Scientist: The target is the excisionase of transposon Tn916, from Bacillota, possibly just one domain of it. The site combines a helical face with nearby loops, and the design is an 86-residue minibinder.

Target sequence: MKREEIPVWRKYSLSIQEAAAYFGIGEKRLREFIAYGQDDDCFITIGSHIRIKREKFAERLDEMAVI

Starting binder: NRQERKVRRLREDAEALIREYEGSRNPRIQALLAKLRKLLRLIKEEERIAAKITSAAQLEASNKTYYKYAWAFVNLKSAIEKLAAQ

Folding the sequences together gives this model.
Amino acid sequence: MKREEIPVWRKYSLSIQEAAAYFGIGEKRLREFIAYGQDDDCFITIGSHIRIKREKFAERLDEMAVI
Amino acid sequence: NRQERKVRRLREDAEALIREYEGSRNPRIQALLAKLRKLLRLIKEEERIAAKITSAAQLEASNKTYYKYAWAFVNLKSAIEKLAAQ
């Protein structure tokens, strides 16, 4: 029995690879930014893995567009 | 304080990137370094502000500013490195 996968645009949280593709941001650039802001509430840290809250990070990007 | 240390690390990384590429003969890299030097002045001012934080409101304001500057830095770094790899 095969489990149906949730499309990226419906997921609450994304992997770094998924977020890079979804937001159109290079994966290296996204990883470097996350390193400066890991305590931001748009990221979920699970052990050594980081997941990105899709809608919250979109909000953050809108706030940072001024620079 | 922790906020000051975060901003200091960003300043140090910006200074290191400038040192790495300041000798470049590529005029497009030089133009990006000029933007990075402007950002560095802003980071230095925020570092001074962060050293004097005494309230939660000041910390919140400093943290918002820090993320804007960190994003700007990462974007400039990416652009410089891409040009350097050509």
């Amino acid at each position: 029995m095969k489990r149906e996968e949730i499309p990226v645009w419906r997921k609450y949280s994304l992997s770094i690879q998924e977020a890079a593709a979804y937001f159109g941001i290079g994966e290296k650039r996204l990883r470097e930014f996350i390193a400066y802001g890991q305590d931001d509430d748009c990221f979920i840290t699970i052990g050594s893995h980081i997941r990105i809250k899709r809608e919250k990070f979109a909000e953050r990007l809108d706030e940072m567009a001024v620079i | 304080n922790r906020q000051e240390r975060k901003v200091r690390r960003l300043r140090e990384d910006a200074e290191a990137l400038i040192r790495e590429y300041e000798g470049s003969r590529n005029p497009r890299i030089q133009a990006l370094l000029a933007k990075l030097r402007k950002l560095l002045r802003l980071i230095k001012e925020e570092e001074r502000i962060a050293a004097k934080i005494t309230s939660a409101a000041q910390l919140e304001a400093s943290n918002k500013t820090y993320y804007k500057y960190a994003w700007a830095f990462v974007n400039l770094k990416s652009a410089i490195e891409k040009l350097a790899a050509q």

Colleague: The binder lays helix 3 across that site, supported by helix 1. All structures and binding changes here are computed predictions, not observations.

Scientist: Does N1S+K64R+Y67A bind more tightly or more loosely than the start?

Colleague: More tightly, by prediction, so it becomes the current lead. Binder Tyr67 lies against target Gly37 and Asp40 and hydrogen-bonds to Asp39; alanine gives that up. Binder Arg64 gains a salt bridge to target Glu63, despite nearby Arg60, and binder Ala72 meets target Ile67. Position 1 makes no lasting contact. No single mutation can take the credit.

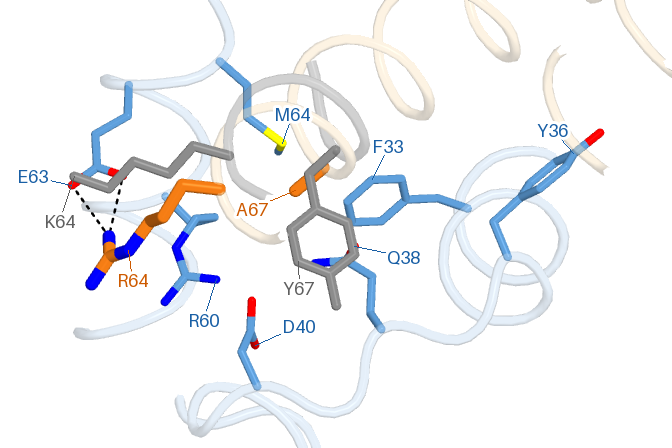
Y67A and K64R near target Asp40, Arg60 and Glu63, with old side chains gray, new ones orange and target residues blue. Only one of the repeated predictions is pictured each time, with dashes for its possible hydrogen bonds; some don't hold up in repeat predictions, and the text doesn't count them.

Scientist: Is Y69M+W71Y worth synthesizing for tighter binding?

Colleague: Likely yes; predicted binding improves, making it the current lead. Binder Trp71 contacts target Ile25, Arg29, Phe33, Leu61 and Met64. In a shifted pose, Tyr71 keeps Phe33 and Met64, adds Gly37 and Arg60, and hydrogen-bonds to Asp40. A ring with a polar tip may suit this partly greasy, partly charged spot, although Y69M, which gives up a contact with target Ile67, could also contribute.

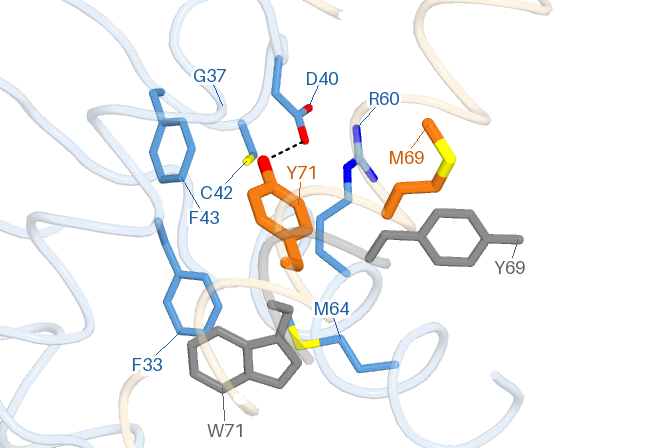
W71Y and Y69M, with target Phe33, Gly37, Asp40 and Met64.

Scientist: Should Q3L+A31R+A67K go into affinity maturation?

Colleague: No; it is predicted to undermine binding. Binder positions 3 and 31 stay out of contact. Lys67 reaches target Asp40, which alanine only grazes, but brings positive charge near target Arg60. Repulsion may contribute, as may binder Lys68 losing target Ile67.

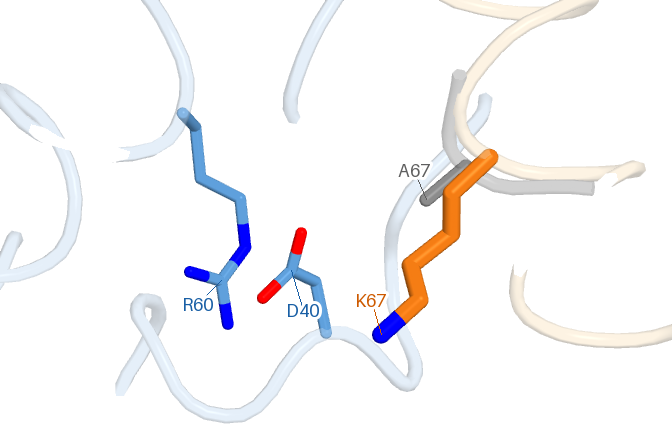
A67K beside target Asp40 and Arg60.

Scientist: Does R64M hurt or help?

Colleague: It hurts predicted binding. Binder Arg64 already lacks its salt bridge in the shifted pose, and methionine finds no steady partner either. Binder Lys68 loses target Ile67, but the contacts offer no clear explanation.

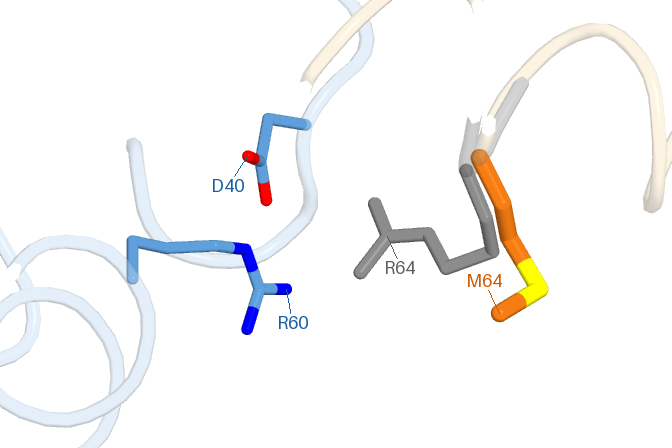
R64M with target Asp40 and Arg60.

Scientist: Is binding tighter or looser with Y71F?

Colleague: Much looser, in the model. Binder Phe71 still touches target Phe33 and Met64 and adds Leu61, but loses Gly37, Arg60 and the hydrogen bond to Asp40. Only a hydroxyl is removed, which suggests that this group anchors the ring.

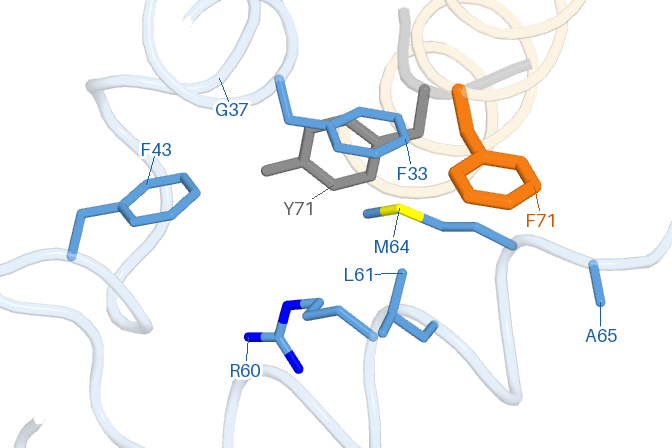
Y71F among target Phe33, Leu61 and Met64.

Scientist: Is A67G+Y71S+N75E worth making?

Colleague: No, it is expected to bind far worse, and no reliable bound arrangement emerges. Serine removes the binder's ring at 71, glutamate replaces the amide that hydrogen-bonds to target Arg29, and glycine may loosen helix 3. Any of these could matter.

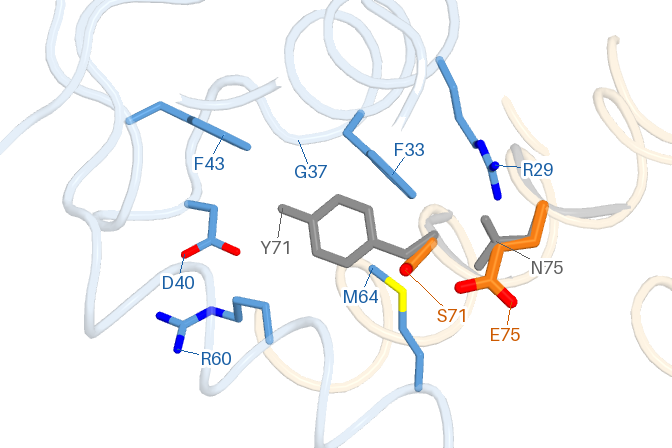
Y71S and N75E laid onto the current lead's pose, near target Arg29, Phe33 and Asp40.

Scientist: Does A67L belong in the maturation round?

Colleague: Yes; it boosts predicted binding and gives the new current lead. Binder Leu67 rests against target Asp40, which alanine hardly reaches. Binder Ala70 gains contact with target Tyr36, while Tyr71 loses target Arg60. Leucine plausibly fills space beside the loop without adding charge.

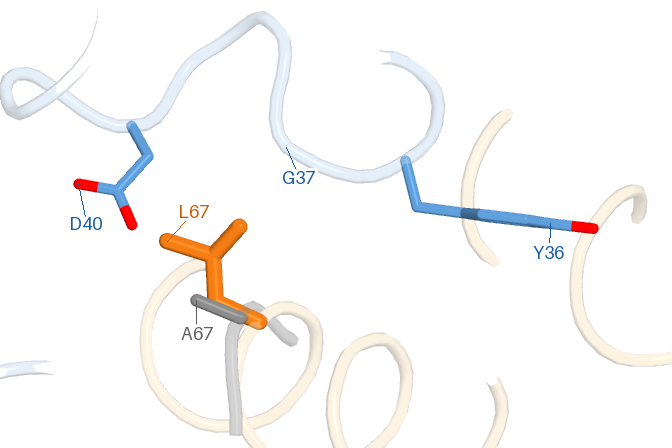
A67L beside target Tyr36, Gly37 and Asp40.

Scientist: Say whether R2N hurts or helps.

Colleague: Neither; computed binding is about the same, and the current lead stays. Asparagine drops binder Arg2's salt bridge to target Asp39. That bridge may be dispensable because binder Lys6 also pairs with Asp39.

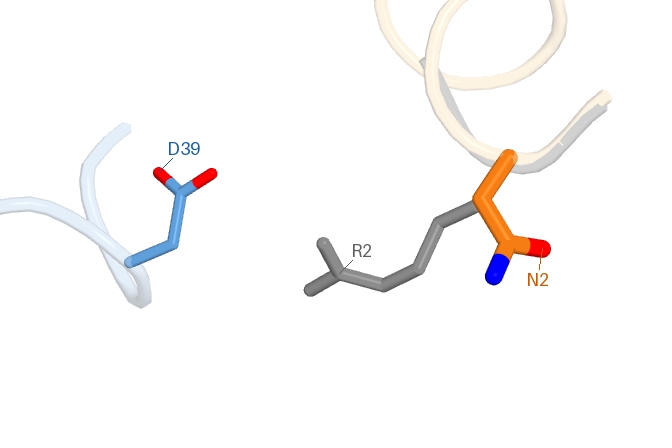
R2N near target Asp39.

Scientist: Does L67Y tighten or loosen binding?

Colleague: It is predicted to loosen it. Binder Tyr67 keeps target Asp40, adds Gly37 and hydrogen-bonds to the backbone of Asp39 and Asp40. Binder Tyr71 regains target Arg60, but Ala70 loses target Tyr36. Perhaps the larger ring seats the helix less well, despite its extra contacts.

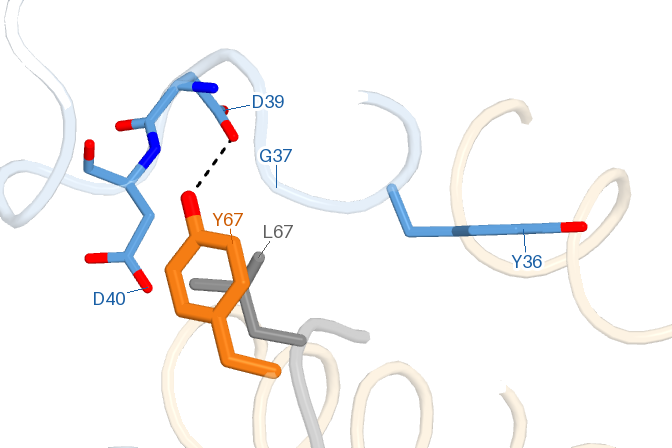
L67Y with target Tyr36, Gly37, Asp39 and Asp40.

Scientist: Would A70S+Y71F+F73Q be worth synthesizing?

Colleague: No, predicted binding is far worse, with no dependable pose. In the current lead, binder Ala70 and Phe73 both touch target Tyr36. Making them polar may spoil that packing, on top of the costly loss of the Tyr71 hydroxyl.

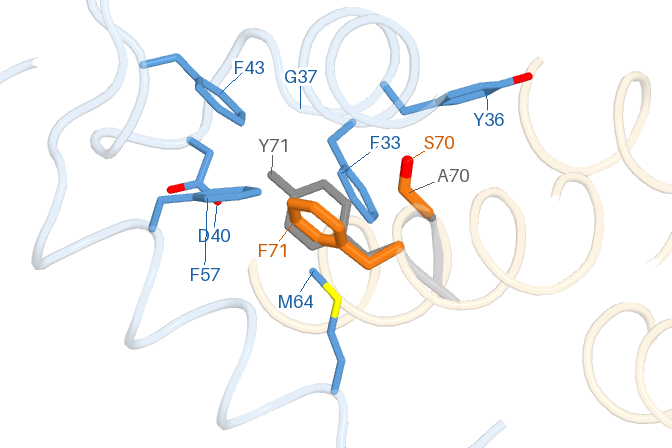
Y71F and A70S laid onto the current lead's pose, near target Phe33, Tyr36 and Asp40.

Scientist: Should N63Q+Y71F go forward into maturation?

Colleague: No; it weakens modelled binding. Binder position 63 loses a glancing contact with target Asp39. Phe71 sits among target Phe33, Phe57 and Met64 but cannot hydrogen-bond to Asp40, again the likely cost, even though binder Leu67 gains target Arg60.

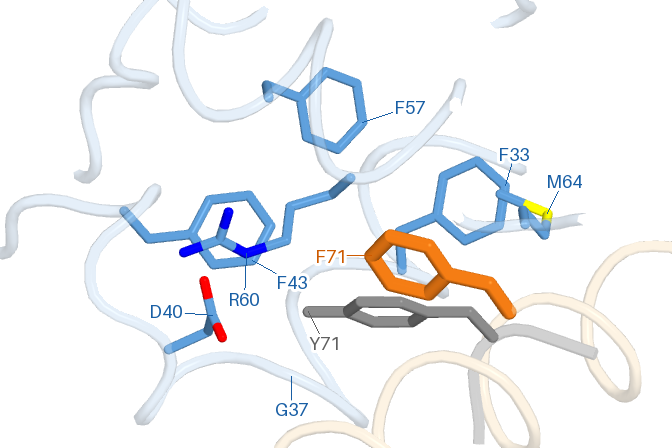
Y71F with target Phe33, Asp40, Phe57 and Met64.

Scientist: Does R2K+Y71L+N75R help or hurt?

Colleague: It hurts predicted binding badly. Binder Lys2 preserves the bridge to target Asp39, but Leu71 keeps only target Phe33 and Met64. Binder Arg75 puts like charge against target Arg29, where asparagine offers a hydrogen bond. The pose shifts, and binder Val74 loses target Phe33. Both lost hydrogen bonds may matter.

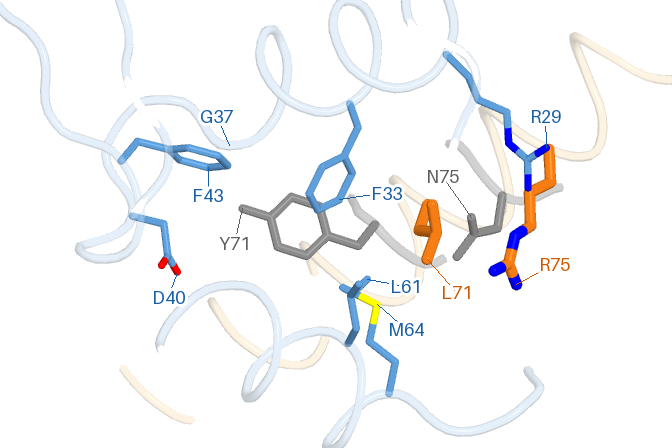
Y71L and N75R near target Arg29, Phe33, Asp40 and Met64.

Scientist: Is A70V+Y71E a tighter or looser binder?

Colleague: Far looser, by prediction, and it cannot be placed with confidence. Glutamate replaces the binder's ring with negative charge where target Asp40 could repel it, and valine may crowd target Tyr36. Their effects cannot be separated.

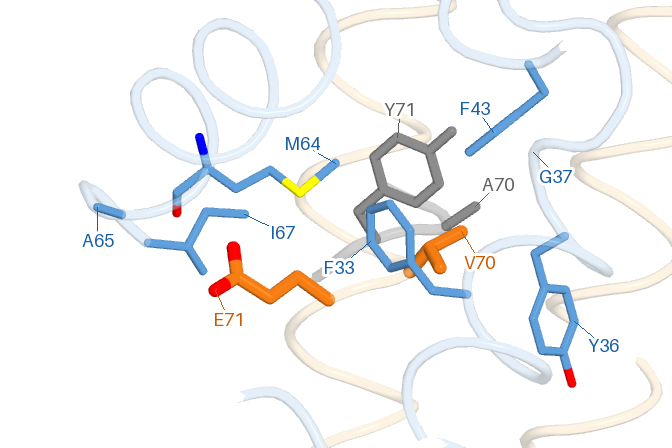
Y71E and A70V with target Phe33, Tyr36 and Met64.

Scientist: Does A70D+L76V+E81Y merit synthesis?

Colleague: No, expected binding is far worse, again without a trustworthy pose. Binder Asp70 could bury a charge against target Tyr36, and Tyr81 cannot keep glutamate's salt bridge to target Lys28. Binder Leu76 has no steady target contact, though valine may weaken its helix.

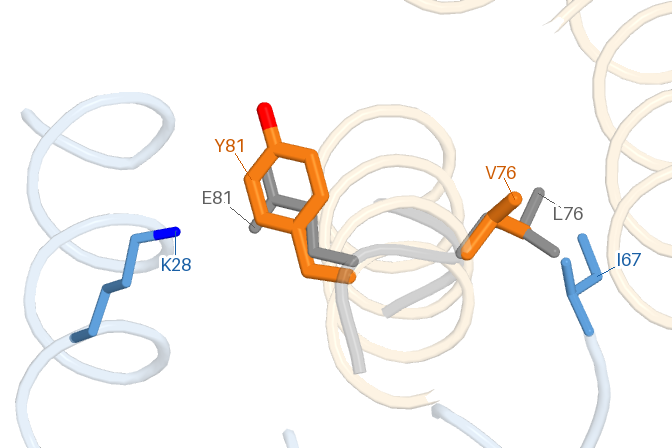
E81Y and L76V laid onto the current lead's pose, with target Lys28 and Ile67.

Scientist: Should the maturation round include L67Y+Y71W+S78A?

Colleague: No; it sharply undermines predicted binding. The pose shifts, and binder Tyr67 and Trp71 resume their starting contacts, sacrificing the hydrogen bond from 71 to target Asp40. Binder Ala78 only brushes target Arg29, which serine rests against. This fits the earlier results at 67 and 71 without isolating either.

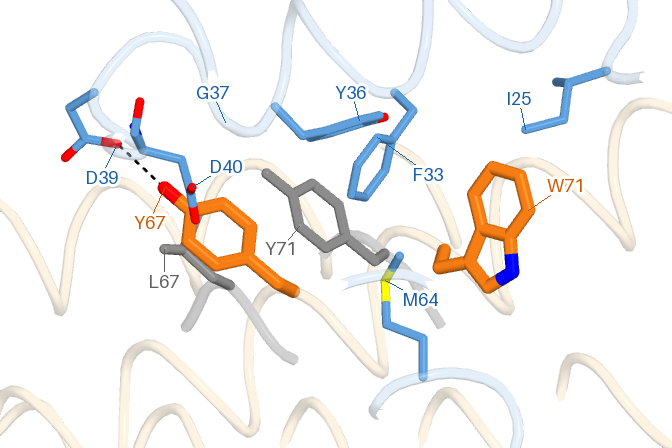
Y71W and L67Y among target Ile25, Phe33, Asp39 and Asp40.

Scientist: Say whether N75D helps or hurts.

Colleague: It hurts greatly, in the prediction. Binder Asn75 hydrogen-bonds to target Arg29 and touches Phe33. Aspartate makes a salt bridge to Arg29 but loses Phe33, and binder Asp13 stops packing against target Tyr36. Stripping water from a charge beside an aromatic patch may cost more than the bridge returns.

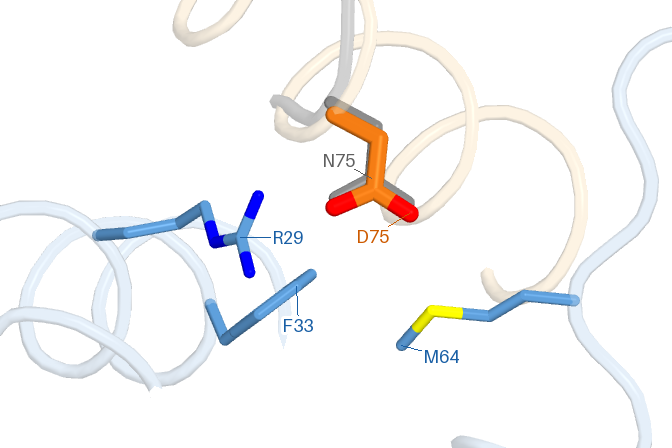
N75D beside target Arg29, Phe33 and Met64.

Scientist: Does N75I+S78W bind more tightly or more loosely?

Colleague: More loosely, as modelled. Binder Ile75 touches target Phe33 and Met64, Trp78 reaches target Ile25 as well as Arg29, and binder Glu81 gains a bridge to Arg29. These gains may not repay losing Asn75's hydrogen bond and bringing binder Lys77 near that same positive arginine.

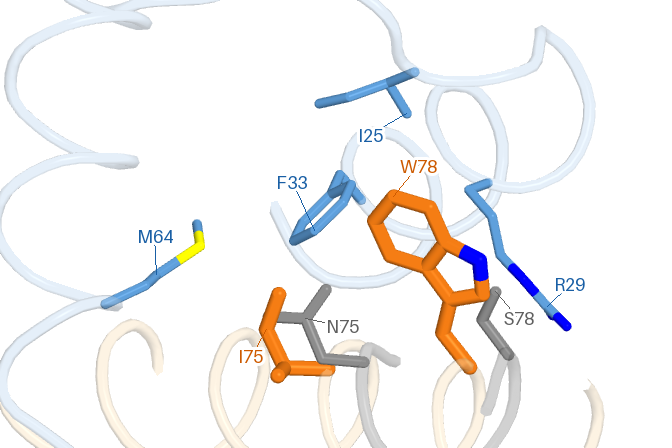
N75I and S78W with target Ile25, Arg29, Phe33 and Met64.

Scientist: Which design is best overall?

Colleague: The current lead, carrying N1S+K64R+Y67L+Y69M+W71Y. It is predicted to bind far better than the start, with a confidently modelled interface.

Its sequence: SRQERKVRRLREDAEALIREYEGSRNPRIQALLAKLRKLLRLIKEEERIAAKITSAAQLEASNRTYLKMAYAFVNLKSAIEKLAAQ

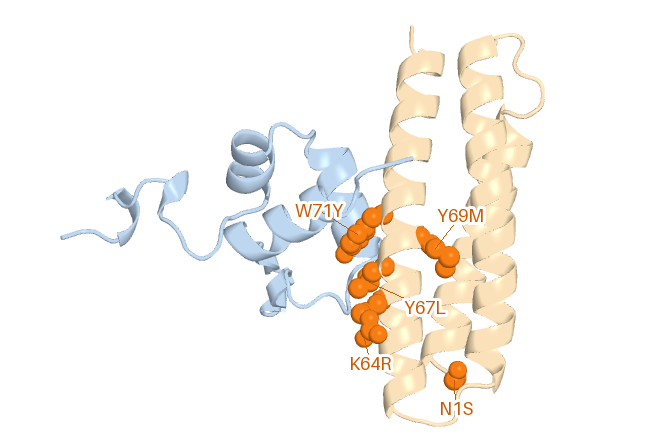
The final complex, with the target pale blue, the binder pale orange and side chains that differ from the start as orange spheres.

Scientist: What does this target want from a binder?

Colleague: The predictions favor tyrosine at binder position 71, its ring against target Phe33 and Met64 and its hydroxyl bonded to Asp40. They favor leucine at 67, beside target Asp40, and neutral asparagine at 75, linking target Arg29 and Phe33.

Around these, binder Leu10, Asp13, Tyr66, Ala70, Phe73 and Val74 surround target Tyr36, while binder Lys6, Lys77 and Glu81 pair with target Asp39, Glu32 and Lys28, respectively. None of those is varied alone, so their individual importance is less certain.

The predictions disfavor losing the hydroxyl at 71, tyrosine at 67 and aspartate at 75. Combined variants also caution against positive charge at 67 or 75 and larger or polar residues at 70. An added contact or salt bridge does not by itself mean tighter predicted binding.